# Reading an antibody interface on a Pseudomonas tautomerase-like protein

The target is a tautomerase-like protein from Pseudomonas: MPTINIRSGFLGISEKKKIALKVARELKGHGLDPAHCMVIFSALDEDSVFSAGLSMPINHGDSKKSRVFFIRASIAASRDQFFRKDFATQLFNFFNAQFADVFFYLQYEDVFPESVFYSTGEALNNAAIKG

The starting binder is an antibody Fv: VH: EVQLQQSGPGLVKPSQTLSLTCAISGDSNAISKHIWNWIRQSPSRGLEWLGRTDTRFGLDNDYAVSVKSRITINPDTSKNQFSLQLNSVTPEDTAVYYCARSGEPSGSWSGHVFLDVWGQGTMVTVSS VL: QAVVTQPASVSGSPGQSITISCTGTSSDIGGYNRVSWYQQHPGKAPKLIIYETSNRPSGISYRFSGSKSGNTASLTISGLQAEDEANYYCSSFYRTLSFGGGTKVTVL

Numbering is sequential along each chain and follows no antibody scheme. Binder residues always carry VH or VL, and residues without a prefix belong to the target.

The site centres on a helix bearing Glu26, Lys28, Gly29 and His30, and the loop that follows from Gly31 to His36. CDR-H2 meets Asp33, Pro34 and Ala35. CDR-H3 reaches a largely nonpolar patch around Met1 and Pro113, along with the tail from Ala127 onward. The VL loops face the end of the helix, Phe82 and Asp86.

Every structure and binding outcome here comes from prediction, with nothing measured. Each mutant is built on, and compared with, the best design so far, called the incumbent.

## The CDR-H2 and VL flanks

Consider VH D54Q + VL Y32K. Does it raise, lower, or preserve binding to the target? It lowers predicted binding sharply. In the starting design, VH Asp54 only grazes Lys28, and VL Tyr32 only grazes Arg79. The mutant cannot be placed reliably, so there are no new contacts to read. Removing an acid near a lysine while adding a base near an arginine may be electrostatically costly, but the two effects cannot be separated.

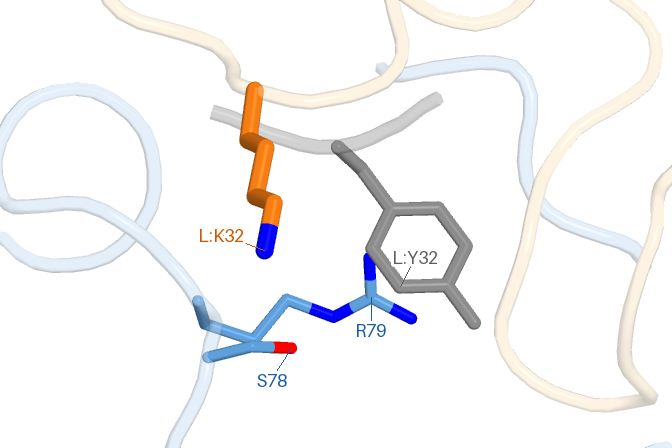
VL Y32K near Ser78 and Arg79, with the old side chain gray, the new one orange and target residues blue. Only one of the repeated predictions is pictured each time, with dashes for its possible hydrogen bonds; the discussion ignores those that don't recur across predictions.

Does VH S108W + VL R95Y leave affinity intact? Yes, predicted affinity is about the same, and the incumbent stays. VH Trp108 keeps the serine's contact with His36 and adds packing against Met1, Tyr118 and Thr120, but gives up the hydrogen bonds to Ala127. VL Tyr95 trades the arginine's salt bridges with Glu26 and Asp86 for a hydrogen bond to Glu26 and broader packing. The added surface may offset the lost polar contacts.

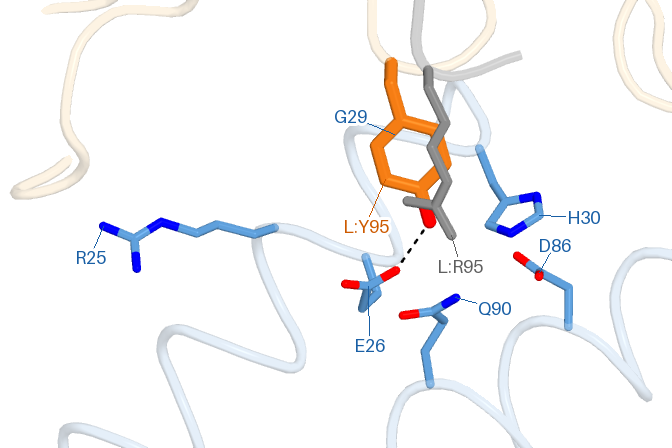
VL R95Y among Glu26, Gly29, His30 and Asp86.

Does VH F57V + VH G107D strengthen the binder's hold on the target? Yes, it strengthens modelled binding, and both changes enter the incumbent. VH Val57 covers Pro34 and Ala35 as the phenylalanine does, suggesting that these small residues need no aromatic partner. VH Asp107 rests against Ala128, where glycine merely brushes the tail. Elsewhere, VH Leu59 gains Lys28 and VH Trp109 gains Val116, while VL loses some contact with His30. Either change could be responsible.

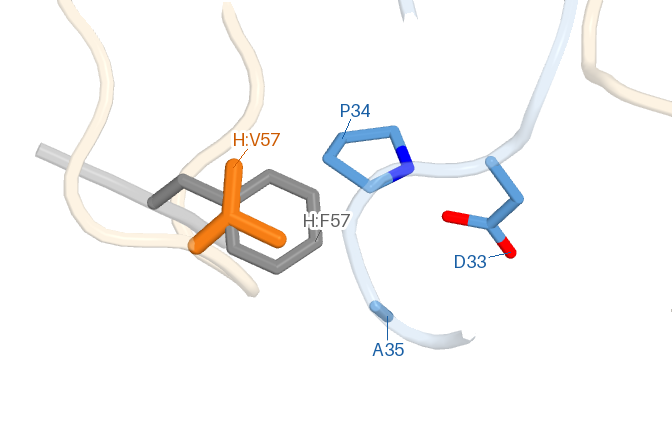
VH F57V beside Asp33, Pro34 and Ala35.

## The target's tail and the Gly31 loop

Take VH D107S + VL R34F. Does binding rise, fall, or hold steady? It is predicted to hold steady, so the incumbent stays. VH Ser107 meets Ala128 just as the aspartate does, which suggests that the charge is dispensable. VL Phe34 settles against Gly31, whereas the arginine has no lasting partner, but VL Tyr94 slips off His30.

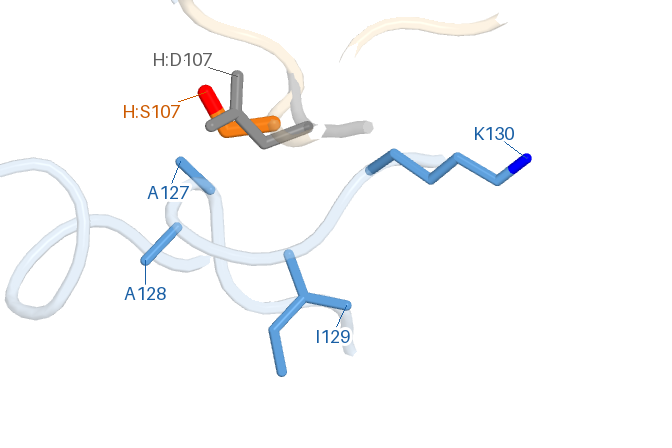
VH D107S alongside Ala127, Ala128, Ile129 and Lys130.

Is affinity left intact by VH V57M + VH G111Y? No, computed affinity drops. VH Met57 keeps the valine's partners, Pro34 and Ala35. VH Tyr111 retains the glycine's backbone hydrogen bond with Gly31 and spreads over Lys28 and the loop through Pro34. Meanwhile, VH Trp109 loses Val116 and its backbone hydrogen bond to Arg79, and VH Leu59 loses Lys28. The new ring may win its contacts by displacing more useful ones.

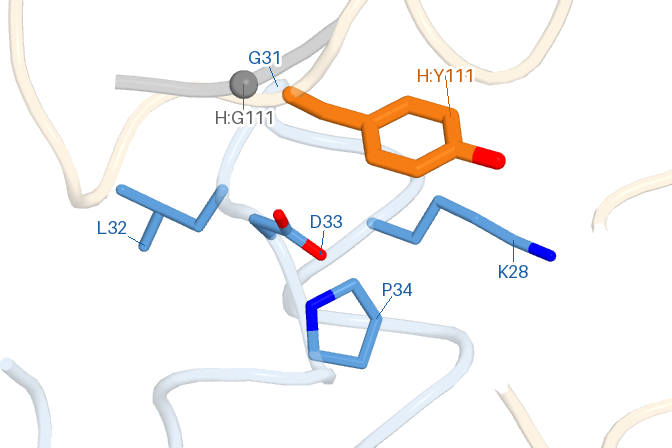
VH G111Y with Lys28 and the stretch from Gly31 to Pro34.

## Asp33, His36 and Phe82

Does VH R56Q + VH S108P + VL G31D + VL Y94G tighten the binder's grip? No, predicted binding gets far weaker, and no dependable arrangement of the complex emerges. The changes remove the charge that pairs VH Arg56 with Asp33, and the VL Tyr94 side chain that lies against His30 and Phe82 and hydrogen-bonds to Asp86. VH Pro108 may also constrain its loop beside His36 and Tyr118, while VL Asp31 puts an acid near Asp80. Any of these could contribute.

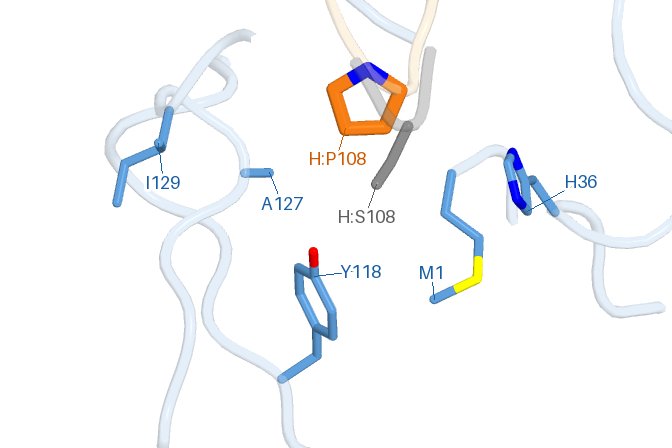
VH S108P near Met1, His36, Tyr118 and Ala127.

Consider VH S108H + VL S27L. Does it raise, lower, or preserve binding? It lowers it in the prediction. VH His108 keeps the serine's packing with His36 and Tyr118, reaches Lys130, and adds hydrogen bonds with Tyr118 and the Ala127 backbone. VL Leu27 touches Phe82, as the serine there does, but VL Tyr94 loses that contact. Perhaps leucine crowds the tyrosine away, although neither change is tested alone.

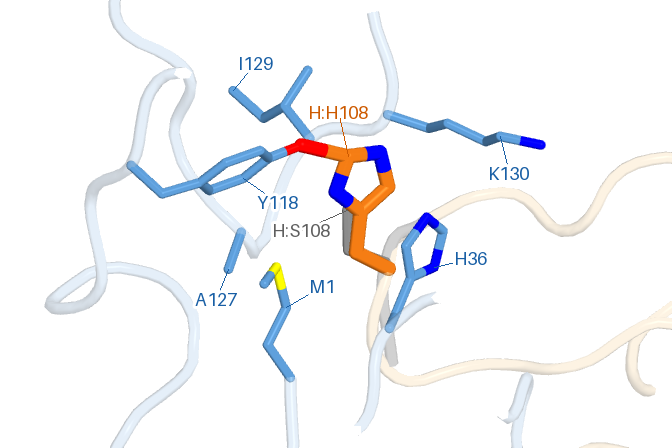
VH S108H among His36, Tyr118, Ala127 and Lys130.

Does VH R56K + VH L59Q + VH P105N + VL T96K leave affinity intact? No, expected affinity drops steeply, and the mutant's placement is too uncertain to interpret. In the incumbent, VH Arg56 pairs with Asp33, VH Leu59 lies across Ala24, Lys28 and Pro34, and the VH Pro105 backbone bonds to Lys130. VL Thr96 has no regular partner. Lysine lacks arginine's forked geometry, glutamine is more polar than leucine, and losing proline can loosen a loop, so there are several possible causes.

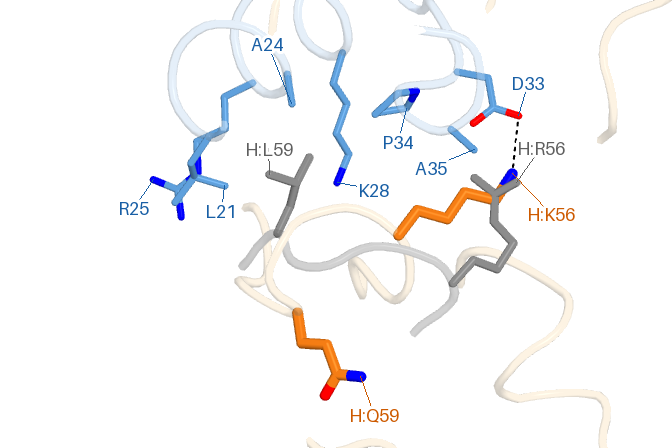
VH L59Q + VH R56K facing Ala24, Lys28, Asp33 and Pro34.

## The CDR-H3 tip and Arg79

Does VH S108Y + VH W109V strengthen the hold on the target? No, modelled binding stays roughly where it is, and neither change is kept. VH Trp109 spans Met1, Pro2, Ile75, Ala76, Pro113, Val116 and Ala127. Valine retains only Met1, Pro113 and the backbone hydrogen bond to Arg79. VH Tyr108, however, extends beyond the serine's partners to Ala127, Ile129 and Lys130, and may compensate for its smaller neighbour.

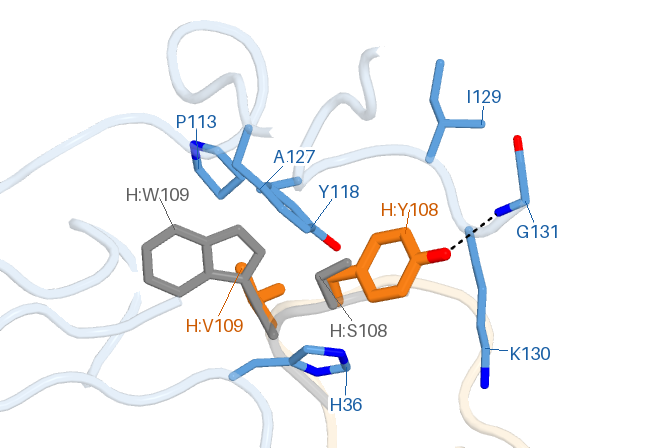
VH W109V + VH S108Y with His36, Pro113, Tyr118, Ala127 and Lys130.

Take VH G58K + VL Y32E. Is binding raised, lowered, or preserved? It is predicted to be preserved, leaving the incumbent in place. VH Lys58, like the glycine, hardly reaches Leu21. VL Glu32 keeps the tyrosine's contact with Arg79 and adds Ser78, but forms no salt bridge. Placing opposite charges close together does not guarantee a gain.

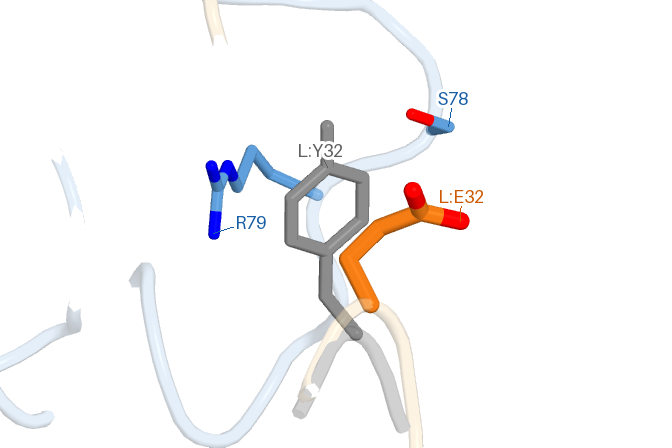
VL Y32E beside Ser78 and Arg79.

## CDR-L3 and the His36 patch

Does affinity stay intact with VH S108E + VH S110T + VL G31R + VL Y94W? No, computed affinity falls a long way. VH Glu108 adds a hydrogen bond to Tyr118, and VH Thr110 remains as peripheral as the serine it replaces. VL Arg31 turns a glancing contact with Asp80 into a salt bridge. Against this, VL Trp94 still covers His30 and Phe82 but lacks the tyrosine's hydrogen bond to Asp86, and CDR-H3 loses contacts with Asp33, Arg79 and Val116. Those losses plausibly outweigh the additions.

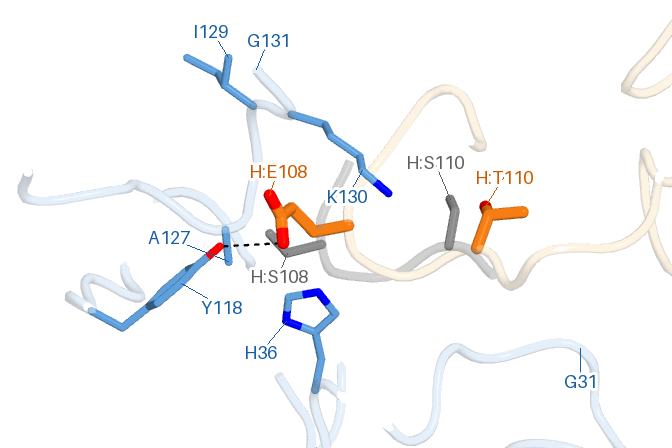
VH S108E + VH S110T near Gly31, His36, Tyr118 and Ala127.

Does VH S108W + VL Y94D strengthen binding? No, it is predicted to get much weaker. VH Trp108 adds Met1 and Ala127 to the serine's partners, but VL Asp94 keeps none of the tyrosine's contacts with His30, Phe82 and Asp86. VH Trp109 also loses Ile75 and its bond to Arg79. Since VH S108W is tolerated in an earlier combination, suspicion falls on VL Y94D: a short acid seems poorly suited to an aromatic surface beside another acid.

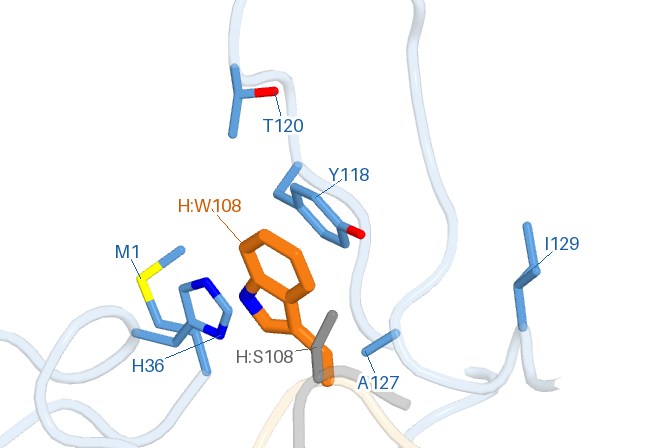
VH S108W among Met1, His36, Tyr118 and Ala127.

## The rim and the Met1 patch

Consider VH I35V + VH G58F + VH D107S + VL R34F. Does it raise, lower, or preserve binding? It raises predicted binding, and all four changes enter the incumbent. VH Ser107 keeps Ala128 and VL Phe34 gains Gly31, while VL Phe93 picks up His30 as VL Tyr94 releases it. VH D107S + VL R34F makes little difference by itself, so the gain appears to need at least one of the other changes. Yet VH position 35 has no lasting target contact before or after, and VH Phe58 only skims Leu21, as glycine does. The contacts leave this gain unexplained.

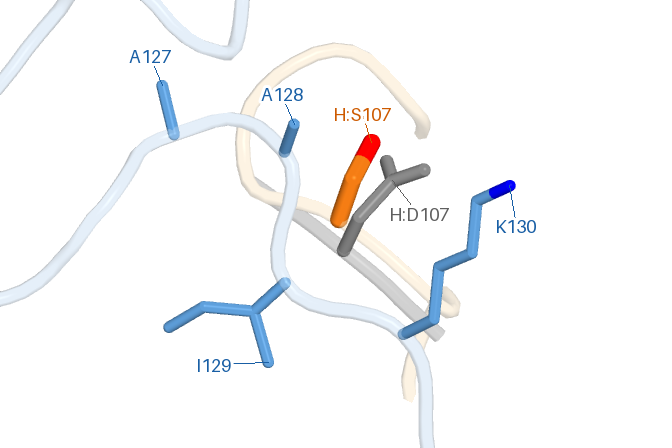
VH D107S next to the stretch from Ala127 to Lys130.

Does VH W109V + VL S27L leave affinity intact? No, modelled affinity drops. VH Val109 keeps the backbone bond to Arg79, but only Pro113 remains of the tryptophan's broad nonpolar footprint. This time there is no VH Tyr108 to offer compensation. VL Leu27 maintains the serine's contact with Phe82, but both mutants carrying it fare worse, so it may share the blame.

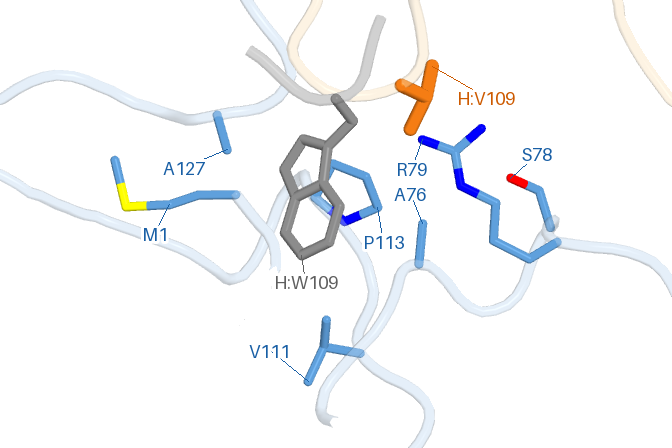
VH W109V with Met1, Ala76, Arg79, Val111 and Pro113.

## The whole interface

The best design overall is this sequence: VH: EVQLQQSGPGLVKPSQTLSLTCAISGDSNAISKHVWNWIRQSPSRGLEWLGRTDTRVFLDNDYAVSVKSRITINPDTSKNQFSLQLNSVTPEDTAVYYCARSGEPSSSWSGHVFLDVWGQGTMVTVSS VL: QAVVTQPASVSGSPGQSITISCTGTSSDIGGYNFVSWYQQHPGKAPKLIIYETSNRPSGISYRFSGSKSGNTASLTISGLQAEDEANYYCSSFYRTLSFGGGTKVTVL

It carries VH I35V + VH F57V + VH G58F + VH G107S + VL R34F. It is predicted to bind far better than the starting design, with moderate confidence in the modelled interface.

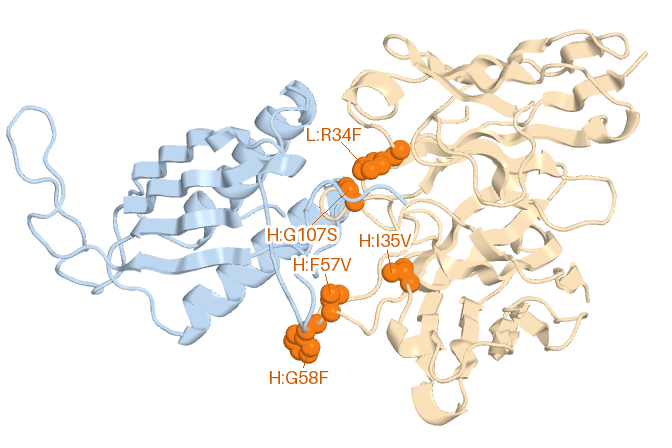
The final complex, with the target pale blue, the binder pale orange and side chains that differ from the start as orange spheres.

The predictions favor a large aromatic at VH 109 over the Met1 and Pro113 patch, with its backbone bonded to Arg79. They also favor tyrosine at VL 94, offering a ring to Phe82 and a hydroxyl to Asp86. In CDR-H2, the preferred set is VH Arg56 for Asp33, a compact hydrophobe at VH 57 for Pro34 and Ala35, and VH Leu59 against the helix. Around Gly31, the best design keeps glycine at VH 111 and uses phenylalanine at VL 34, while serine suffices at VH 107.

These preferences are inferred from changes made in groups. Within that limit, the predictions argue against replacing VL Tyr94 or VH Arg56, adding bulk at VH 111 or VL 27, or shrinking VH Trp109 without compensation. No mutant that enlarges VH Ser108 comes out ahead, so extra contacts there seem less valuable than keeping the established ones in place.